Scientist: The target is MalR, a putative regulatory protein from bacteria. Its site is a mostly helical surface that mixes nonpolar side chains with charged ones, and the binder is an antibody Fv.

The target sequence is: MNKNIDCNQKSPNNIYEVQCPTLYALNILGQKWKLPIIWYLAENDITRYNELKRRIKGITTTMLTKSLRELEEYNIIVRTQYNTIPPKVEYSLTERGKALIPVLSGLNAWGEEQIEIDRSK

The starting heavy and light chains are: VH: QVQLVQSGAEVKKPGASVKVSCKGSGYNFEYYNHHWVRQAPGQRLEWIGEILQVVGKIKYNQKFKGRVTLTVDISASTAYMELSSLRSEDTAVYYCARESIMGPKFIWGQGTLVTVSS VL: DVVMTQSPLSLPVTPGEPASISCRSSQSLEHEYLGNSLNWYLQKPGQSPQLLIYGADDRGSGVPDRFSGSGSGTDFTLKISRVEAEDVGVYYCMQSFYFPFTFGQGTKVEIK

Backbone model:
């Protein structure tokens, strides 16, 4: 059971009918490639398409394009096109996207604790 | 632009304490893990510890536990390392570093020379 | 503590020639999902360390492609395909899998 589902406040007919902030966040972020993209943009601020393709190992052009479109639709990233020759396209986090930085820091801190536990045998 | 600026060089006598500051700019200071590392003259780099204030995480190298205290002043965007009961072997350059979100990819301060001499 | 051992400790080089530095850890740094938690730093004279390689084989931002890393488990290598005058300094490996994080002794690279 998802801890953020408010099932204890009501007797829902079906767990999938209960709105849950964690499930909402997972709907935005829970696809394989979205977190790596967000992590890279958080570290580097402004990045071009081909740099993302090179840095996110194993991602296909189709999946990168789809993932960027979805993040843009949720207003997590912004796409900026410059009228240069050749045309230049850059990606960066929006303020909504930057609000994920403390979440990622917390996840990293938790991950370090889990690694330490696993090392202690 | 991410930048870490440390306090100036210090000269201390054995048995004293030193407190080195590290002011961060160009990022949301409280959300990043900060580390301290030292380098004695001609010696390898030595990790002292880390602090992430937002989740109350502090980790010390056991070599320094009991003598080192890591703190943060969030309102000043400043990390502090205090080392007590100083000895001549504590003479070193002390660095602060900010960790990347994706792990220990450090951005380093300029270093602070601490000299312990009688 | 994990002991990091570098070889050689001193490496005189001629500009334009390749260079290779070995790093060995006393425990495996390999994890099924995290990869190899081995990093390389360069400390140029009078400067603070700068990142070259993380995760054993990934270049840091802005690092020239003449630098490459390889290895897994306990044995790692940093290669410079063609050394330039600006590459002088002390090279350190650092493991970031076990606490405390530990560094190798350093390899001093200098022009002959």
């Amino acid at each position: 059971m998802n801890k953020n589902i408010d099932c204890n406040q009501k007797s829902p007919n079906n767990i999938y009918e209960v709105q849950c902030p964690t499930l909402y966040a997972l709907n935005i972020l829970g696809q394989k490639w979205k977190l790596p993209i967000i992590w890279y943009l958080a570290e580097n601020d402004i990045t071009r398409y081909n740099e993302l393709k090179r840095r996110i190992k194993g991602i296909t052009t189709t999946m990168l394009t789809k993932s960027l479109r979805e993040l843009e639709e949720y207003n997590i990233i912004v796409r900026t096109q410059y009228n240069t020759i050749p045309p230049k396209v850059e990606y960066s986090l929006t303020e909504r996207g930057k609000a994920l930085i403390p979440v990622l820091s917390g996840l990293n801190a938790w991950g370090e604790e889990q690694i330490e536990i696993d090392r202690s045998k | 632009q991410v930048q870490l600026v440390q306090s100036g060089a210090e000269v201390k006598k054995p048995g004293a304490s030193v407190k080195v500051s590290c002011k961060g700019s160009g990022y949301n200071f409280e959300y990043y893990n900060h580390h301290w590392v030292r380098q004695a003259p001609g010696q390898r780099l030595e990790w002292i510890g880390e602090i992430l204030q937002v989740v109350g995480k502090i980790k010390y190298n056991q070599k320094f536990k009991g003598r080192v205290t890591l703190t943060v002043d969030i309102s000043a965007s400043t990390a502090y390392m205090e080392l007590s009961s100083l000895r001549s072997e504590d003479t070193a350059v002390y660095y602060c570093a900010r960790e990347s979100i994706m792990g220990p990819k450090f951005i380093w301060g300029q270093g602070t020379l601490v000299t312990v001499s009688s | 503590d994990v002991v990091m051992t570098q070889s050689p400790l001193s490496l005189p080089v001629t500009p334009g020639e390749p260079a290779s530095i070995s790093c060995r850890s006393s425990q495996s740094l390999e994890h099924e999902y995290l990869g190899n938690s081995l990093n390389w730093y360069l400390q140029k004279p009078g400067q603070s360390p700068q990142l070259l390689i993380y995760g054993a084989d990934d270049r840091g931002s802005g690092v020239p492609d003449r630098f490459s890393g390889s290895g897994s488990g306990t044995d790692f290598t940093l290669k410079i395909s063609r050394v330039e005058a600006e590459d002088v300094g002390v090279y350190y490996c650092m493991q970031s899998f076990y606490f405390p994080f530990t560094f190798g002794q350093g390899t001093k690279v200098e022009i002959k």

How does this design sit on the site?

Colleague: All the structures and binding outcomes here come from computation rather than measurement. Numbering runs sequentially along each chain, without an antibody scheme. Heavy Y31 lies against target I101 and P102, and heavy M102 against target W39. Heavy K57, K59 and K105 form salt bridges with target E112, E116 and E43, respectively. The light chain reaches target R55, K57, I115 and R119.

Scientist: With that as the current lead, what does S to K at light position 61 do?

Colleague: Predicted binding is about the same, so the mutation is not kept. This CDR-L2 serine only grazes target N44 and R55, and lysine grazes just N44, forming no salt bridge with its new charge.

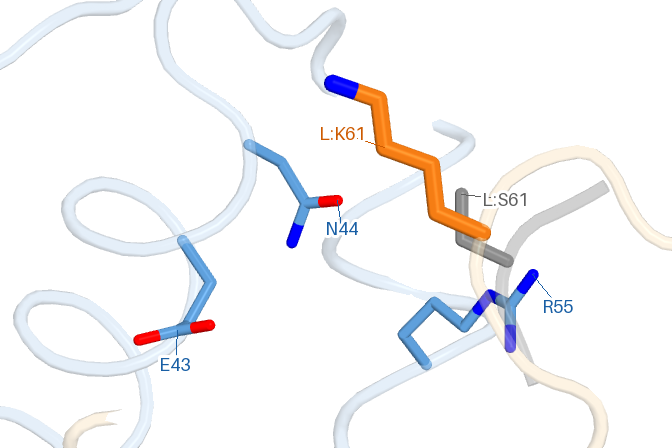
Light S to K at position 61 near target E43, N44 and R55, with the old side chain gray, the new one orange and target residues blue. Dashes in these pictures mark polar contacts in a single prediction; some don't hold up in repeat predictions, and the text doesn't count them.

Scientist: What about D to Y at light position 57?

Colleague: The predicted effect is neutral, and the current lead stays. The CDR-L2 aspartate has only marginal contact with target K57. The tyrosine variant cannot be placed reliably, so contacts do not explain the result.

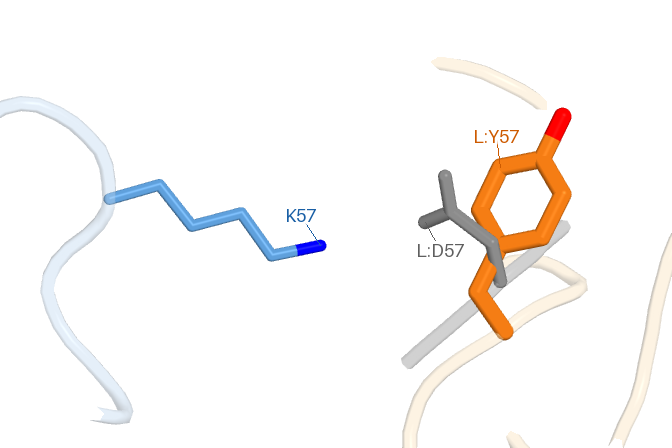
Light D to Y at position 57, shown with target K57.

Scientist: And S to G at heavy position 100, in CDR-H3?

Colleague: It is expected neither to help nor to hurt, so serine stays. Glycine gives up serine's hydrogen bond to target E43. Elsewhere, heavy I101 settles against that glutamate, heavy K57 gains a salt bridge to target E113, and heavy E99 no longer sits near the like charge of target E112. These shifts may offset the loss.

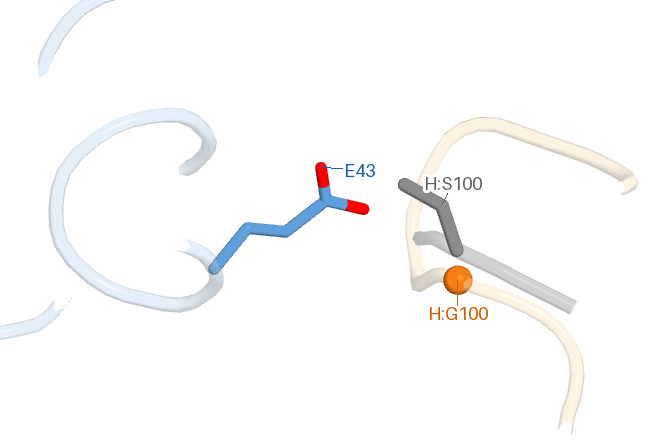
Heavy S to G at position 100, beside target E43.

Scientist: How does F to Y at light position 99 fare?

Colleague: It comes out level with the current lead and is set aside. The CDR-L3 phenylalanine brushes target E112 and E116, while tyrosine brushes only E112. Several heavy chain contacts rearrange, with no net predicted benefit.

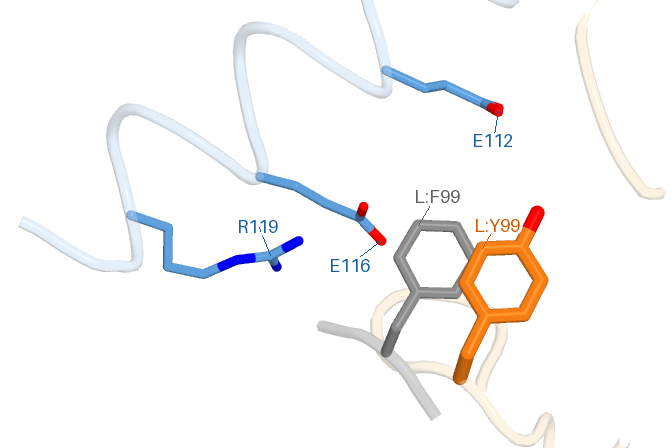
Light F to Y at position 99, with target E112, E116 and R119.

Scientist: What happens with Y to W at heavy position 31?

Colleague: That variant is a better predicted binder and becomes the current lead. In CDR-H1, tyrosine rests on target I101 and P102 and has a backbone hydrogen bond to target S105. Tryptophan lacks that bond, but keeps the packing and extends it to target K98. Its larger ring system plausibly covers more nonpolar surface, including the lysine's hydrocarbon stem. Meanwhile, heavy K57 gains a salt bridge to target E113, and heavy I101 loses contact with target I101.

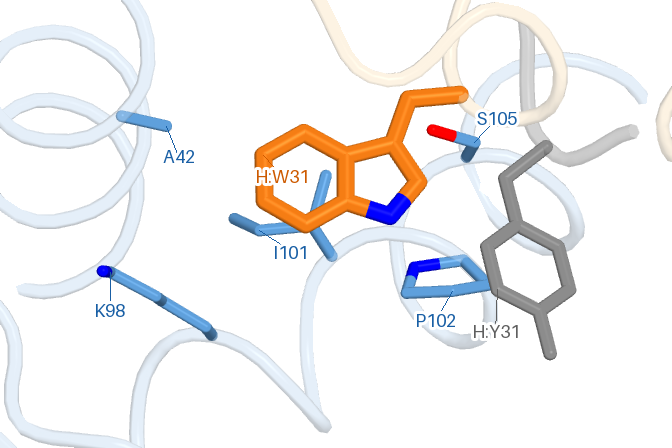
Heavy Y to W at position 31, with target K98, I101, P102 and S105.

Scientist: On that background, what does S to P at heavy position 100 do?

Colleague: The predicted effect is negative, so serine remains. Proline has no hydroxyl to offer target E43, and its ring restricts the backbone. Either could matter, but there is no dependable model of this complex to tell them apart.

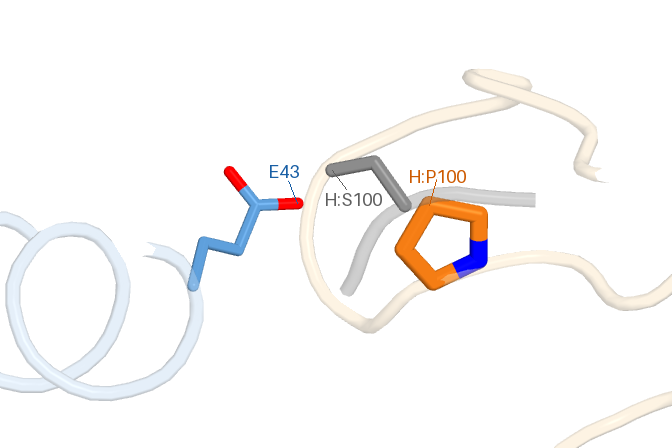
Heavy S to P at position 100, near target E43.

Scientist: Suppose W to I at heavy position 31 comes with V to I at heavy position 55?

Colleague: The pair is expected to hurt, and neither is kept. Isoleucine at 31 still touches target I101 and P102 but no longer reaches target K98. At 55, in CDR-H2, both side chains lie against target A109. New contacts appear, including a hydrogen bond from light Y54 to target R55, yet they apparently do not compensate. Losing the broad ring is a plausible cause, though the mutations are not separated.

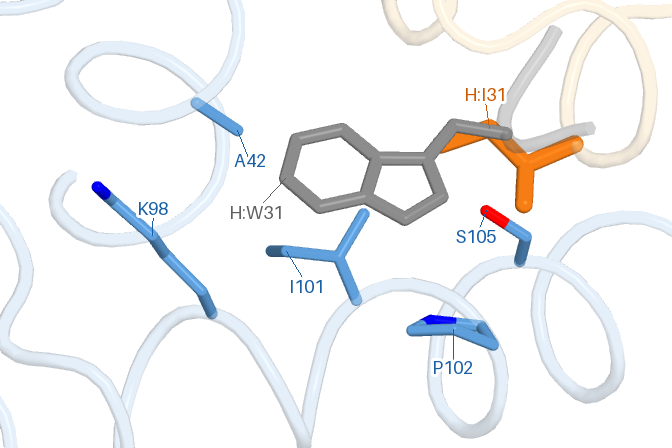
Heavy W to I at position 31, with target K98, I101 and P102.

Scientist: What about R to L at light position 59?

Colleague: The prediction is essentially unchanged, and so the current lead stands. The CDR-L2 arginine has a backbone hydrogen bond to target R55, whereas leucine makes no lasting contact. That suggests the bond contributes little.

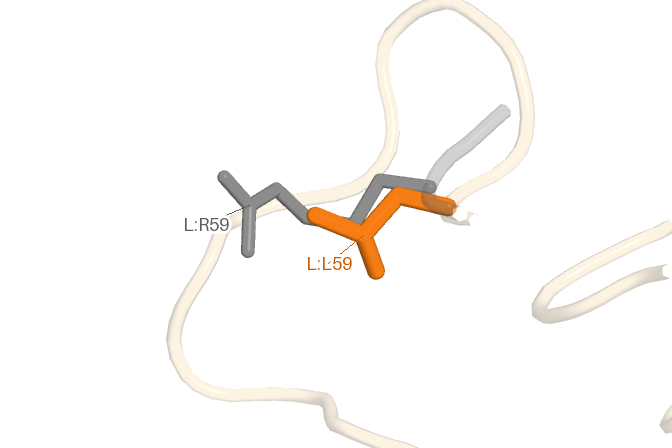
Light R to L at position 59, with no target residue near enough to be drawn.

Scientist: How about W to I at heavy position 31 together with M to F at heavy position 102?

Colleague: This is a poorer predicted binder, so both are dropped. In the current lead, the tryptophan covers target K98, I101 and P102, and the CDR-H3 methionine leans on target W39. The variant's placement is too uncertain to describe new contacts. Both variants with isoleucine at 31 fall behind, which casts suspicion on it, but phenylalanine's own effect remains unknown.

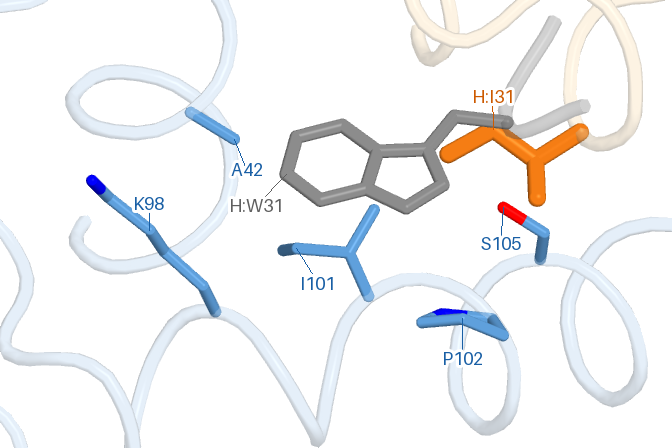
Heavy W to I at position 31, near target A42, K98, I101, P102 and S105.

Scientist: And S to D at heavy position 100, with L to I at light position 34?

Colleague: Their combined predicted effect is negative, and the current lead is retained. Aspartate replaces the hydrogen bond to target E43 with a negative charge pressed against that glutamate. In CDR-L1, leucine and isoleucine both contact target I115. Charge repulsion is the likelier explanation, although neither mutation is isolated, and heavy V54 and V55 also lose packing against target S105 and A109, respectively.

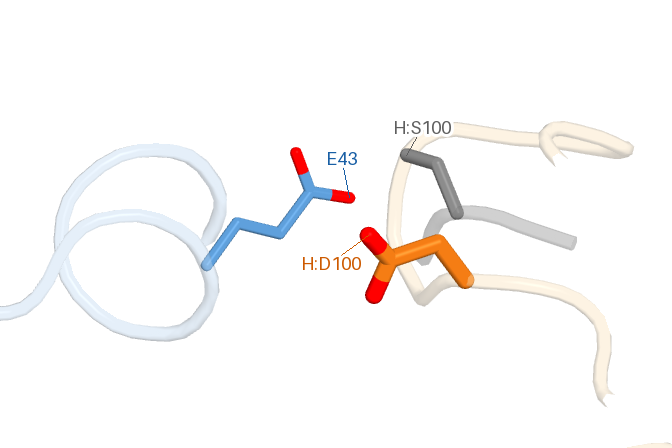
Heavy S to D at position 100, beside target E43.

Scientist: What does S to L at light position 61 give?

Colleague: No appreciable change is predicted, so it is not carried forward. Serine here skims target R55, and leucine skims target N44, E51 and R55. As with lysine, the longer side chain seems to find nothing substantial to hold.

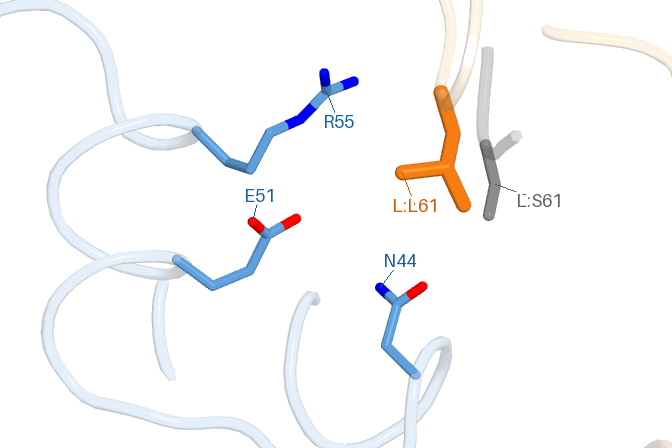
Light S to L at position 61, with target N44, E51 and R55.

Scientist: What about I to L at heavy position 101?

Colleague: The predicted effect is strongly positive, making this the current lead. The CDR-H3 isoleucine sits against target W39 and E43, with a backbone hydrogen bond to E43. Leucine preserves all of that and adds target A42. The two are the same size, but leucine branches farther from the backbone, which may fit this helix more closely. Next door, heavy M102 gains contact with target Y40, and heavy K57 regains its salt bridge to target E112. Some packing is lost, including heavy W31 on target P102, so the benefit may reflect a broader resettling of the interface.

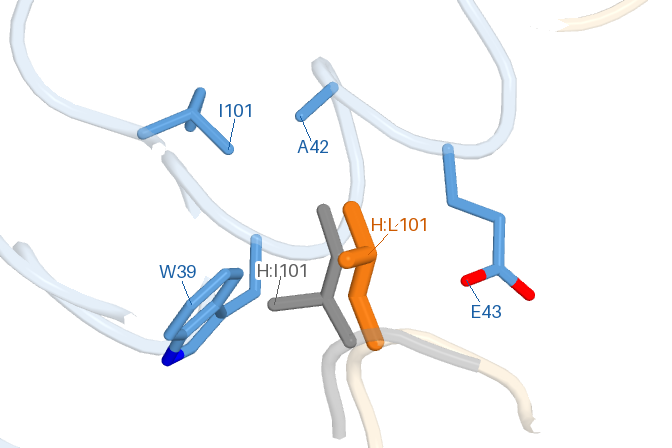
Heavy I to L at position 101, with target W39, A42, E43 and I101.

Scientist: How do N to K at heavy position 33 and K to R at heavy position 57 do together?

Colleague: They are expected to help, and both join the current lead. The CDR-H1 asparagine has no stable target contact, while lysine forms a salt bridge with target E112. In CDR-H2, the lysine at 57 pairs with target E112, and arginine spans both E112 and E113. Added positive charge suits this acidic patch, and arginine's broad charged end can engage neighboring carboxylates. Either mutation, or both, could account for the gain.

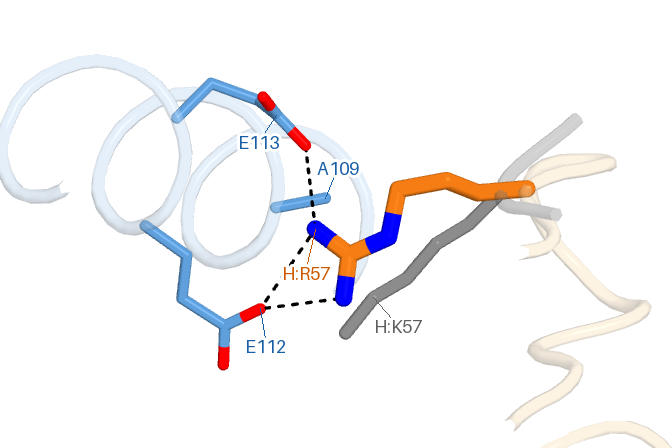
Heavy K to R at position 57, with target A109, E112 and E113.

Scientist: What does S to G at heavy position 100 do on this background?

Colleague: Here it is expected to hurt, so serine stays. The hydrogen bond to target E43 disappears again, and heavy M102 also loses its packing there, although heavy K105 gains a salt bridge to it. The same mutation is neutral in the starting design, where heavy residue 101 picks up contact with target E43. The current lead already has that contact, so there may be less to offset the loss.

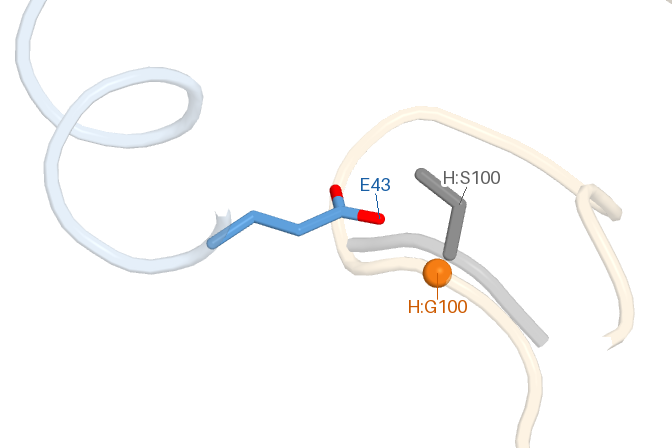
Heavy S to G at position 100, shown with target E43.

Scientist: And L to N at heavy position 101?

Colleague: Asparagine makes a poorer predicted binder, and leucine is kept. Contact with target W39 and the backbone hydrogen bond to target E43 survive, but packing against target A42 and E43 goes. A polar amide probably fills this spot less well and costs more to remove from water.

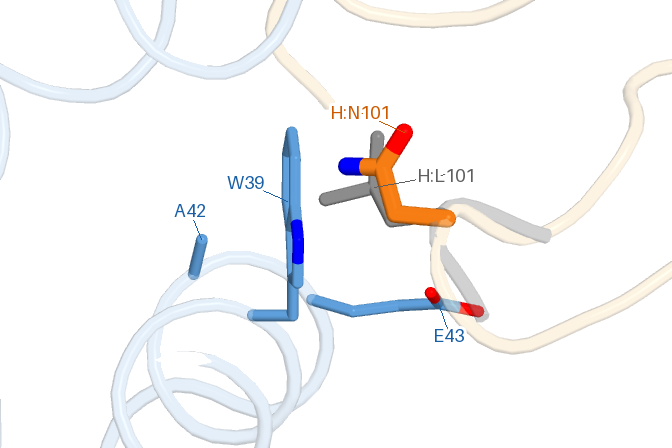
Heavy L to N at position 101, with target W39, A42 and E43.

Scientist: Which design is best overall?

Colleague: The one with four heavy chain mutations: Y to W at position 31, N to K at position 33, K to R at position 57, and I to L at position 101. Its light chain is unchanged. It is a far better predicted binder than the start, and its interface is modelled with confidence.

Its sequences are: VH: QVQLVQSGAEVKKPGASVKVSCKGSGYNFEWYKHHWVRQAPGQRLEWIGEILQVVGRIKYNQKFKGRVTLTVDISASTAYMELSSLRSEDTAVYYCARESLMGPKFIWGQGTLVTVSS VL: DVVMTQSPLSLPVTPGEPASISCRSSQSLEHEYLGNSLNWYLQKPGQSPQLLIYGADDRGSGVPDRFSGSGSGTDFTLKISRVEAEDVGVYYCMQSFYFPFTFGQGTKVEIK

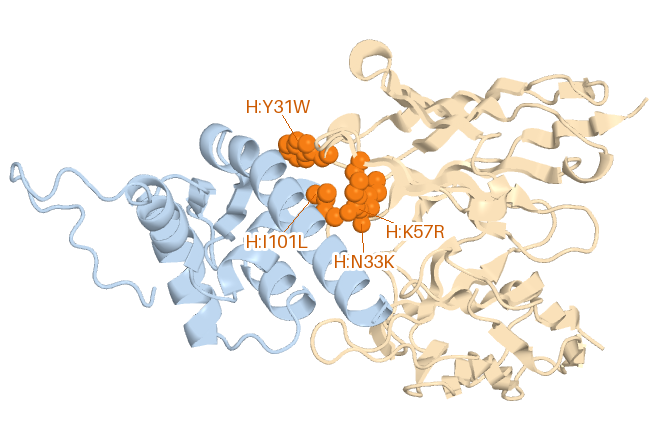
The whole final complex, with the target pale blue, the binder pale orange and side chains that differ from the start as orange spheres.

Scientist: So what does this target want from a binder?

Colleague: The predictions favor well-fitted nonpolar side chains against target W39, Y40 and A42, supplied by heavy L101 and M102. Shape matters at heavy 101, where leucine is strongly preferred to isoleucine. They favor a broad aromatic at heavy 31, against target A42, K98 and I101, and a small hydrogen bond donor, serine, at heavy 100, facing target E43. Positive side chains at heavy 33, 57 and 59 match the acidic patch of target E112, E113 and E116.

The light chain adds packing, with H31 and L34 on target I115 and F97 and Y98 on target R119, while the mutations at light 57, 59, 61 and 99 make little predicted difference. The predictions argue against proline at heavy 100, glycine there in the improved interface, and asparagine at heavy 101. Aspartate at heavy 100 and isoleucine at heavy 31 also look worth avoiding, though that evidence comes only from paired mutations.